The target is the bacterial endoribonuclease YbeY.

Target sequence: MATILLTEKTPLGLAAGAVDHLLREALRLLGADHEVSVTAVGEAEMAELNRSYRGLEGATDVLSFALNEGEGGGVGDYWLGDIVVCPAVAARHAHEAKRPVAEEVRWVLIHGLLHLLGYDHERDAAAARLMREKEQWLLHQITTA

Starting minibinder: SLAARYIRIAEKILRRSDDESSRATLKKLIAALEDIKASNERRGDEDGSKNAVGYQIARRELRALARRNGIPLEDVGLD

A model of the two together, with the target as the first chain:
Amino acid sequence: MATILLTEKTPLGLAAGAVDHLLREALRLLGADHEVSVTAVGEAEMAELNRSYRGLEGATDVLSFALNEGEGGGVGDYWLGDIVVCPAVAARHAHEAKRPVAEEVRWVLIHGLLHLLGYDHERDAAAARLMREKEQWLLHQITTA
Amino acid sequence: SLAARYIRIAEKILRRSDDESSRATLKKLIAALEDIKASNERRGDEDGSKNAVGYQIARRELRALARRNGIPLEDVGLD
Repeated sequence: MATILLTEKTPLGLAAGAVDHLLREALRLLGADHEVSVTAVGEAEMAELNRSYRGLEGATDVLSFALNEGEGGGVGDYWLGDIVVCPAVAARHAHEAKRPVAEEVRWVLIHGLLHLLGYDHERDAAAARLMREKEQWLLHQITTA
Repeated sequence: SLAARYIRIAEKILRRSDDESSRATLKKLIAALEDIKASNERRGDEDGSKNAVGYQIARRELRALARRNGIPLEDVGLD
């Protein structure tokens, strides 16, 4: 059974239990049973993480810290990694795209989860397409509670 | 400082790790921790409270890397 550890230093804006439901169902559909940490942070803290861990300036909407225990990644590992979300950046992206903020946050969480599982949209066009298709499929399959 | 402590722990694990993936991850983590340390010194944030999530991530990664490489957590101060 998957374990979702949620810490909201700033609100994600989803109903109680929605993050747990989304990520447990996503892991179930992907055939995985891992522990995942999700932490929501403000823009300042995200910008510092982005600089320290990625060498990039500014806040981003999500960072994933996969615990890769060797070649092949965490398949079969108990603990998958950490997802850090900045809801303020996600909300800004949602407004720019004229999408509901809650739907953008759900996408951000799924995007972060797929990164923990070893999907990499930056490697090549085929990898990007596979990740995008998986995101869309998961979000379509998993209804809000 | 907490960053300096975690850097020392990472270096202990690195010295005892043969796995190239673990070693690469440890080197990246040390670089991130050194950036956190420099940032804290610049701001005068000696307890590092503004970087709590960064330290939580580092601690989790260090514990997992120690276990993956067969290093008891007490040997490196992570128990």

All structures and binding effects described here are computed rather than measured, and would need experiments to confirm them.

The first mutant changes the binder's K to R at position 50 and R to V at position 60, and computed binding goes down. In the binder's third helix, R60 forms a salt bridge with target D82, hydrogen-bonds to S37 and lies against W79, while K50 only grazes E45. Valine cannot supply those polar contacts, a likely cost, but the mutant has no reliable placement and the two effects cannot be separated.

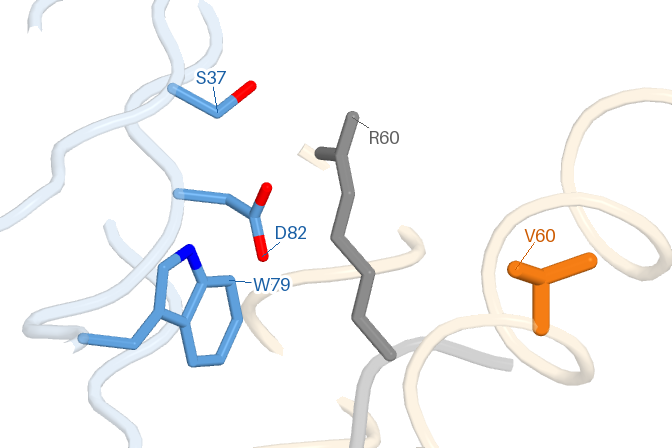
R to V at position 60, overlaid on the earlier pose, with the old side chain gray, the new one orange, and target S37, W79 and D82 blue. Dashes in these pictures mark polar contacts in a single prediction; a bond that most other predictions lack is treated as absent in the text.

With G to E at position 48, computed binding stays about level. Neither residue makes lasting contact with the target from this third-helix position, although binder A64 loses its contact with target L67. The starting sequence remains the working design.

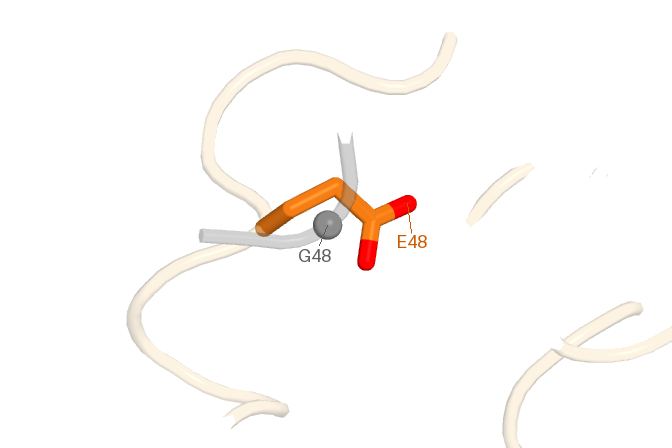
G to E at position 48, with no target residue near enough to draw.

K to L at position 50 is predicted to make the binder hold more tightly. Where lysine only brushed target E45, leucine rests against A44, E45 and E48. Despite the acidic surroundings, covering the carbon atoms along this target helix seems more useful than offering a loosely placed positive charge. This mutant becomes the working design.

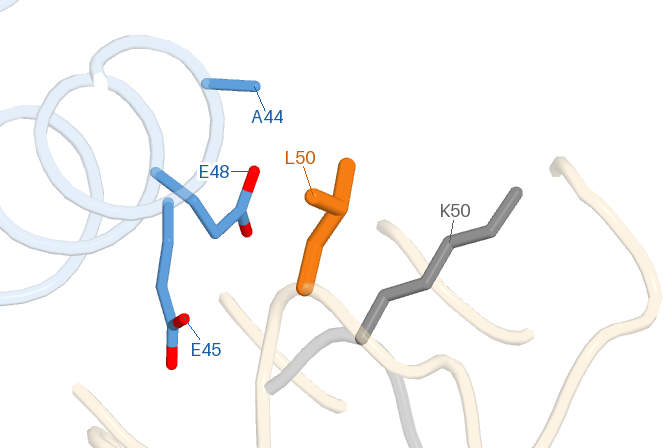
K to L at position 50, beside target A44, E45 and E48.

The next mutant combines D to E at position 35, I to L at 36, V to I at 53 and A to R at 58. Computed binding falls sharply. In the working design, D35 pairs with target R51, I36 meets S52, V53 sits against E45 and L49, and A58 is just within reach of Y53. Longer or reshaped side chains may crowd these sites, but no dependable complex emerges to show which matters.

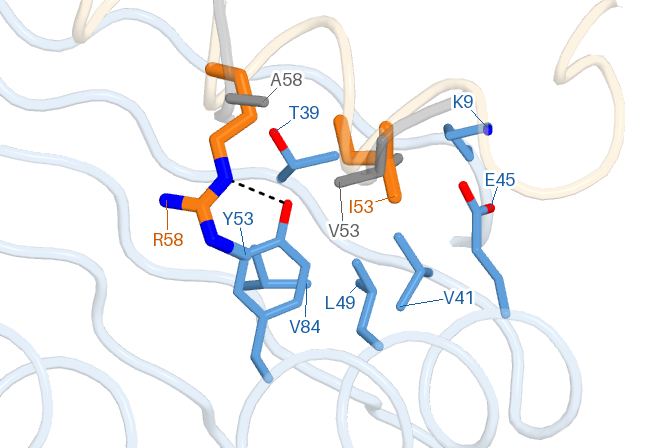
V to I at position 53 and A to R at 58, with target residues including E45, L49 and Y53.

Changing L to M at position 29 and R to P at position 60 is expected to reduce affinity greatly. L29, in the binder's second helix, lies against target Y53, a contact methionine could plausibly keep. Proline is the stronger suspect, since it removes the salt bridge to target D82 and tends to break helices, though the mutant's binding mode is unresolved.

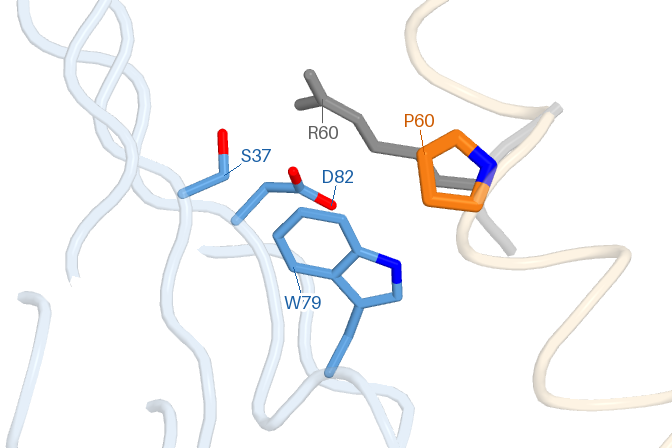
R to P at position 60, overlaid on the earlier pose near target S37, W79 and D82.

A mutant with A to I at position 58 is predicted to bind more weakly. The alanine makes only glancing contact with target Y53, and with isoleucine the binder's placement becomes uncertain. A larger, branched side chain may not fit here, or may disturb the binder's own helix.

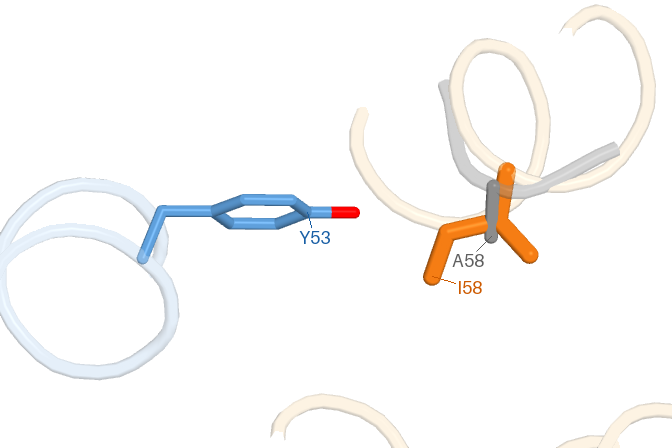
A to I at position 58, near target Y53.

After L to P at position 65 and R to K at position 67, computed binding drops steeply. Binder L65 has no persistent target contact and R67 merely skims target Y78, so lost contacts explain little. Proline may distort the third helix, which would fit the failure to find a convincing complex.

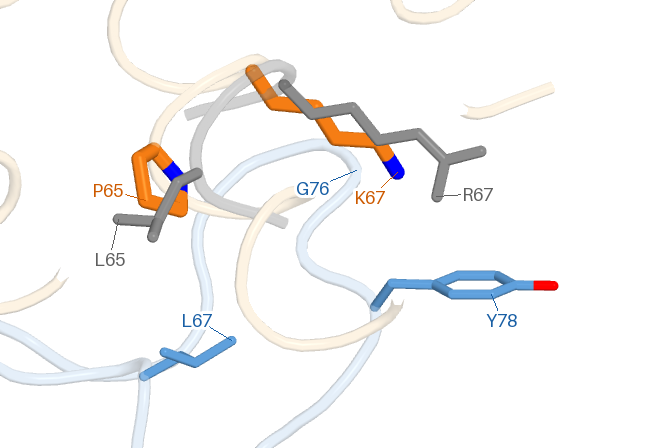
L to P at position 65 and R to K at 67, overlaid on the earlier pose near target L67, G76 and Y78.

Substituting G to W at position 54 is expected to reduce affinity severely. The glycine's backbone hydrogen-bonds to target Y53, so the third helix comes very close to the target here. Tryptophan yields no trustworthy pose, probably because its rings leave no room for that approach.

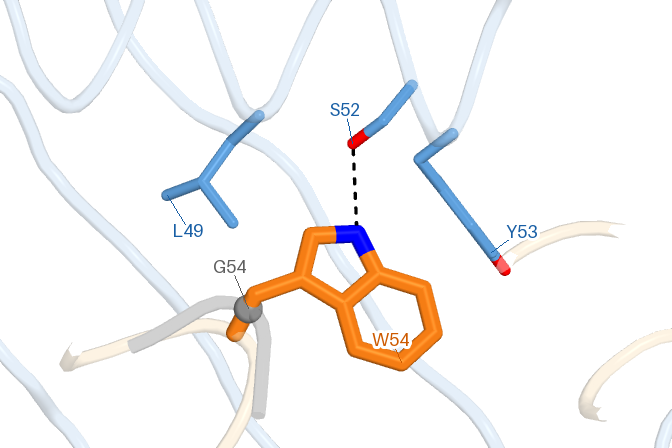
G to W at position 54, among target L49, S52 and Y53.

Another mutant carries L to V at position 50, N to D at 51, R to A at 60 and R to T at 67, and is predicted to bind far more weakly. It shortens the leucine covering target A44, E45 and E48, puts an acid near E48, and removes the arginine that pairs with D82. Any of these could contribute, and the resulting pose is too uncertain to judge.

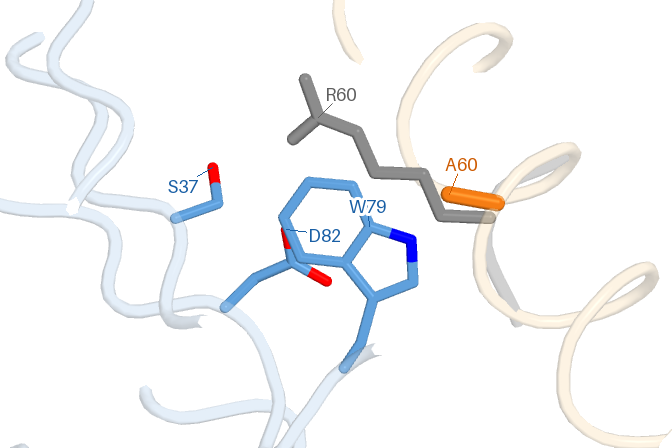
R to A at position 60, overlaid on the earlier pose near target S37, W79 and D82.

With T to R at position 25 and A to H at position 64, computed binding goes up substantially. The old residues only brushed a target loop, T25 at E69 and A64 at L67. Both new side chains hydrogen-bond to the backbone of L67, with R25 also lying along E69 and H64 against L67, although binder E61 loses its L67 contact. Securing this loop from both the second and third helices plausibly explains the gain, and the pair enters the working design.

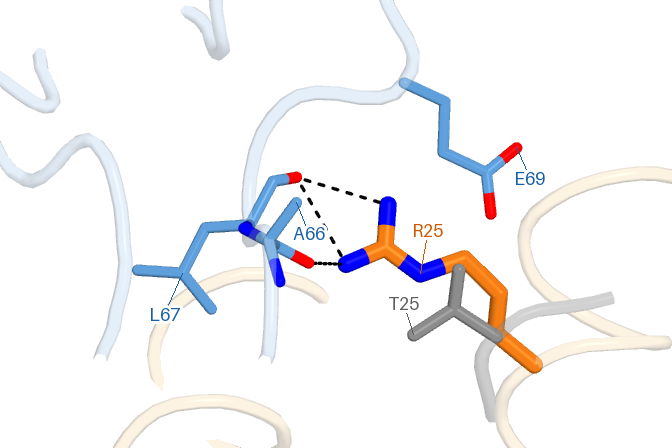
T to R at position 25, beside target A66, L67 and E69.

For I to T at position 36, the prediction is much weaker binding. Isoleucine leans on target S52 from the second helix, and threonine leaves the binder without a well-defined placement. Although serine is polar, this position appears to need nonpolar bulk, perhaps also to support the binder's fold.

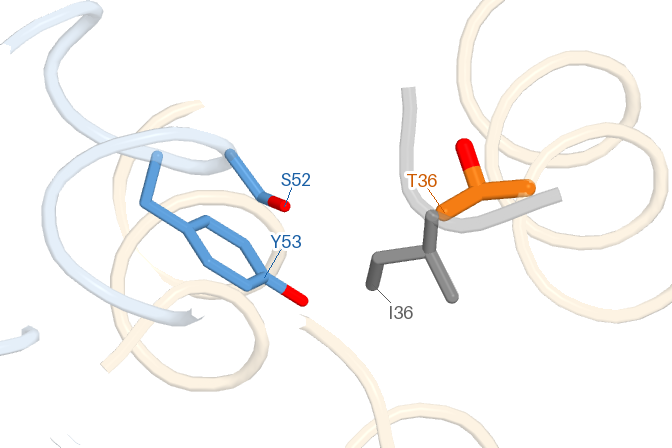
I to T at position 36, overlaid on the earlier pose near target S52 and Y53.

R to K at position 25 is expected to reduce affinity. Lysine keeps the charge but loses the hydrogen bond to the backbone of target L67, and only grazes N68 and E69. Arginine's reach and broad hydrogen-bonding end therefore seem to matter beyond charge alone.

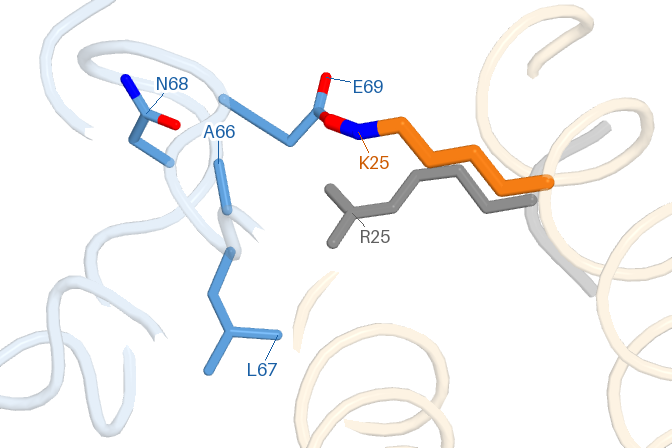
R to K at position 25, with target A66, L67, N68 and E69.

Combining R to D at position 25, I to R at 36, R to Q at 43 and N to L at 51 sends computed binding far down. The substitutions place an acid near target E69, put a charge against S52 and remove the salt bridge from binder R43 to target E48. With no credible complex, the loss cannot be assigned to any one of them.

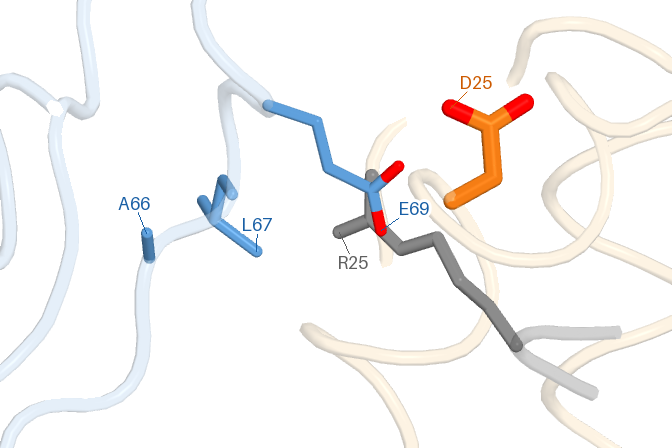
R to D at position 25, overlaid on the earlier pose near target A66, L67 and E69.

D to N at position 79 leaves predicted affinity essentially unchanged. This is the binder's last residue, and it stays clear of the target in either form. The working design keeps its aspartate.

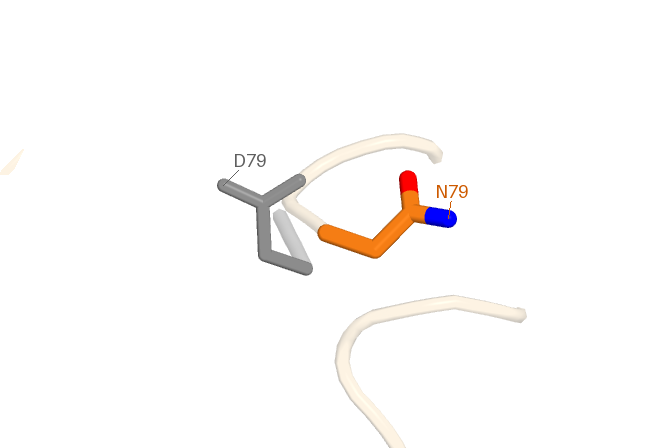
D to N at position 79, with no target residue in range.

A mutant with S to A at position 39, G to E at 48, N to S at 51 and V to T at 53 is predicted to bind more tightly. T53 keeps valine's contacts with target L49 and V84 and its backbone bond to E45, while adding hydrogen bonds to K9 and E45 and a contact with V41. Binder Q56 also gains a hydrogen bond to target T39. Meanwhile, A39 gives up serine's bond to target R51, and binder E48 and S51 make no lasting target contact. A hydroxyl on a valine-sized side chain is the likeliest benefit, though it is not tested alone. All four substitutions join the working design.

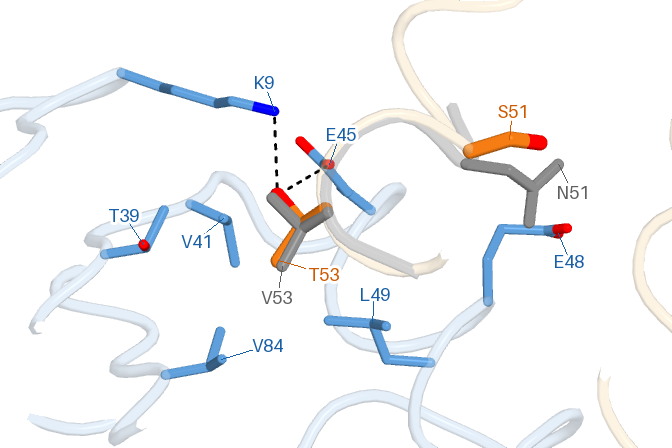
V to T at position 53 and N to S at 51, with target residues including K9, E45, L49 and V84.

Computed binding hardly moves with D to N at position 35. The salt bridge to target R51 disappears, as does the contact between binder L50 and target E48, but N35 still hydrogen-bonds with R51 and S52 through backbone groups. The negative charge appears dispensable when such bonds remain. The working design retains D35.

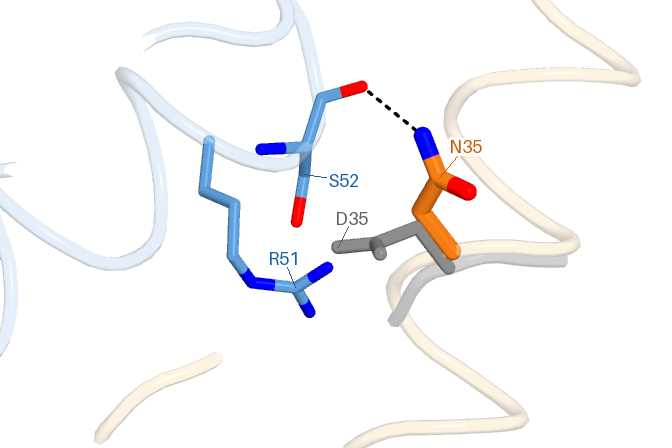
D to N at position 35, beside target R51 and S52.

Making A to K at position 32, D to N at 35, L to E at 50 and H to N at 64 is expected to reduce affinity markedly. Lysine may crowd target Y53, glutamate faces the acidic E45 and E48, and asparagine may lose histidine's hold on L67. The position 35 substitution is tolerated alone, which points toward the others, but no settled pose distinguishes among them.

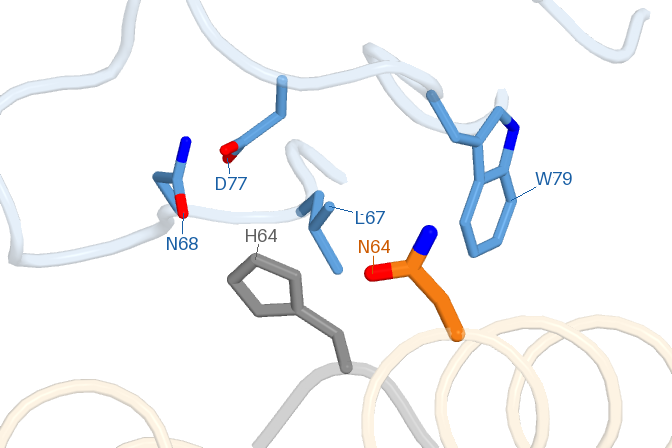
H to N at position 64, overlaid on the earlier pose near target L67, N68, D77 and W79.

The best design overall carries R25, A39, E48, L50, S51, T53 and H64. It is predicted to bind far more tightly than the starting binder, with a confidently modelled interface.

Final sequence: SLAARYIRIAEKILRRSDDESSRARLKKLIAALEDIKAANERRGDEDESLSATGYQIARRELRHLARRNGIPLEDVGLD

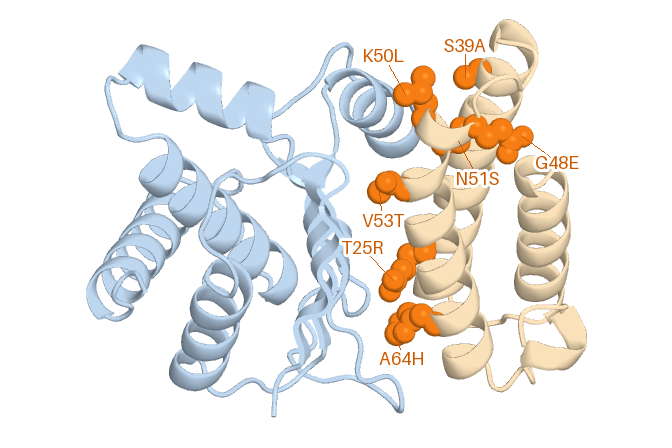
The final complex, with the target pale blue, the binder pale orange and side chains that differ from the start as orange spheres.

The predictions favor a binder that meets YbeY with its second and third helices. Around target S52 and Y53, they favor nonpolar L29, A32, I36 and I57, with small residues at binder positions 54 and 58. Leucine at 50 suits target A44, E45 and E48, and threonine at 53 suits the mixed surface of K9, E45, L49 and V84. The target loop at L67 and E69 is best served by arginine at 25 together with histidine at 64, both bonding to its backbone. Position 35 accepts aspartate or asparagine beside target R51. Binder R43 and R60 pair with target E48 and D82 and look worth keeping, although neither is changed in isolation. The predictions argue against bulk at 54 or 58, threonine at 36 and lysine at 25 and, less directly, against proline in the third helix or acids facing the target's glutamates.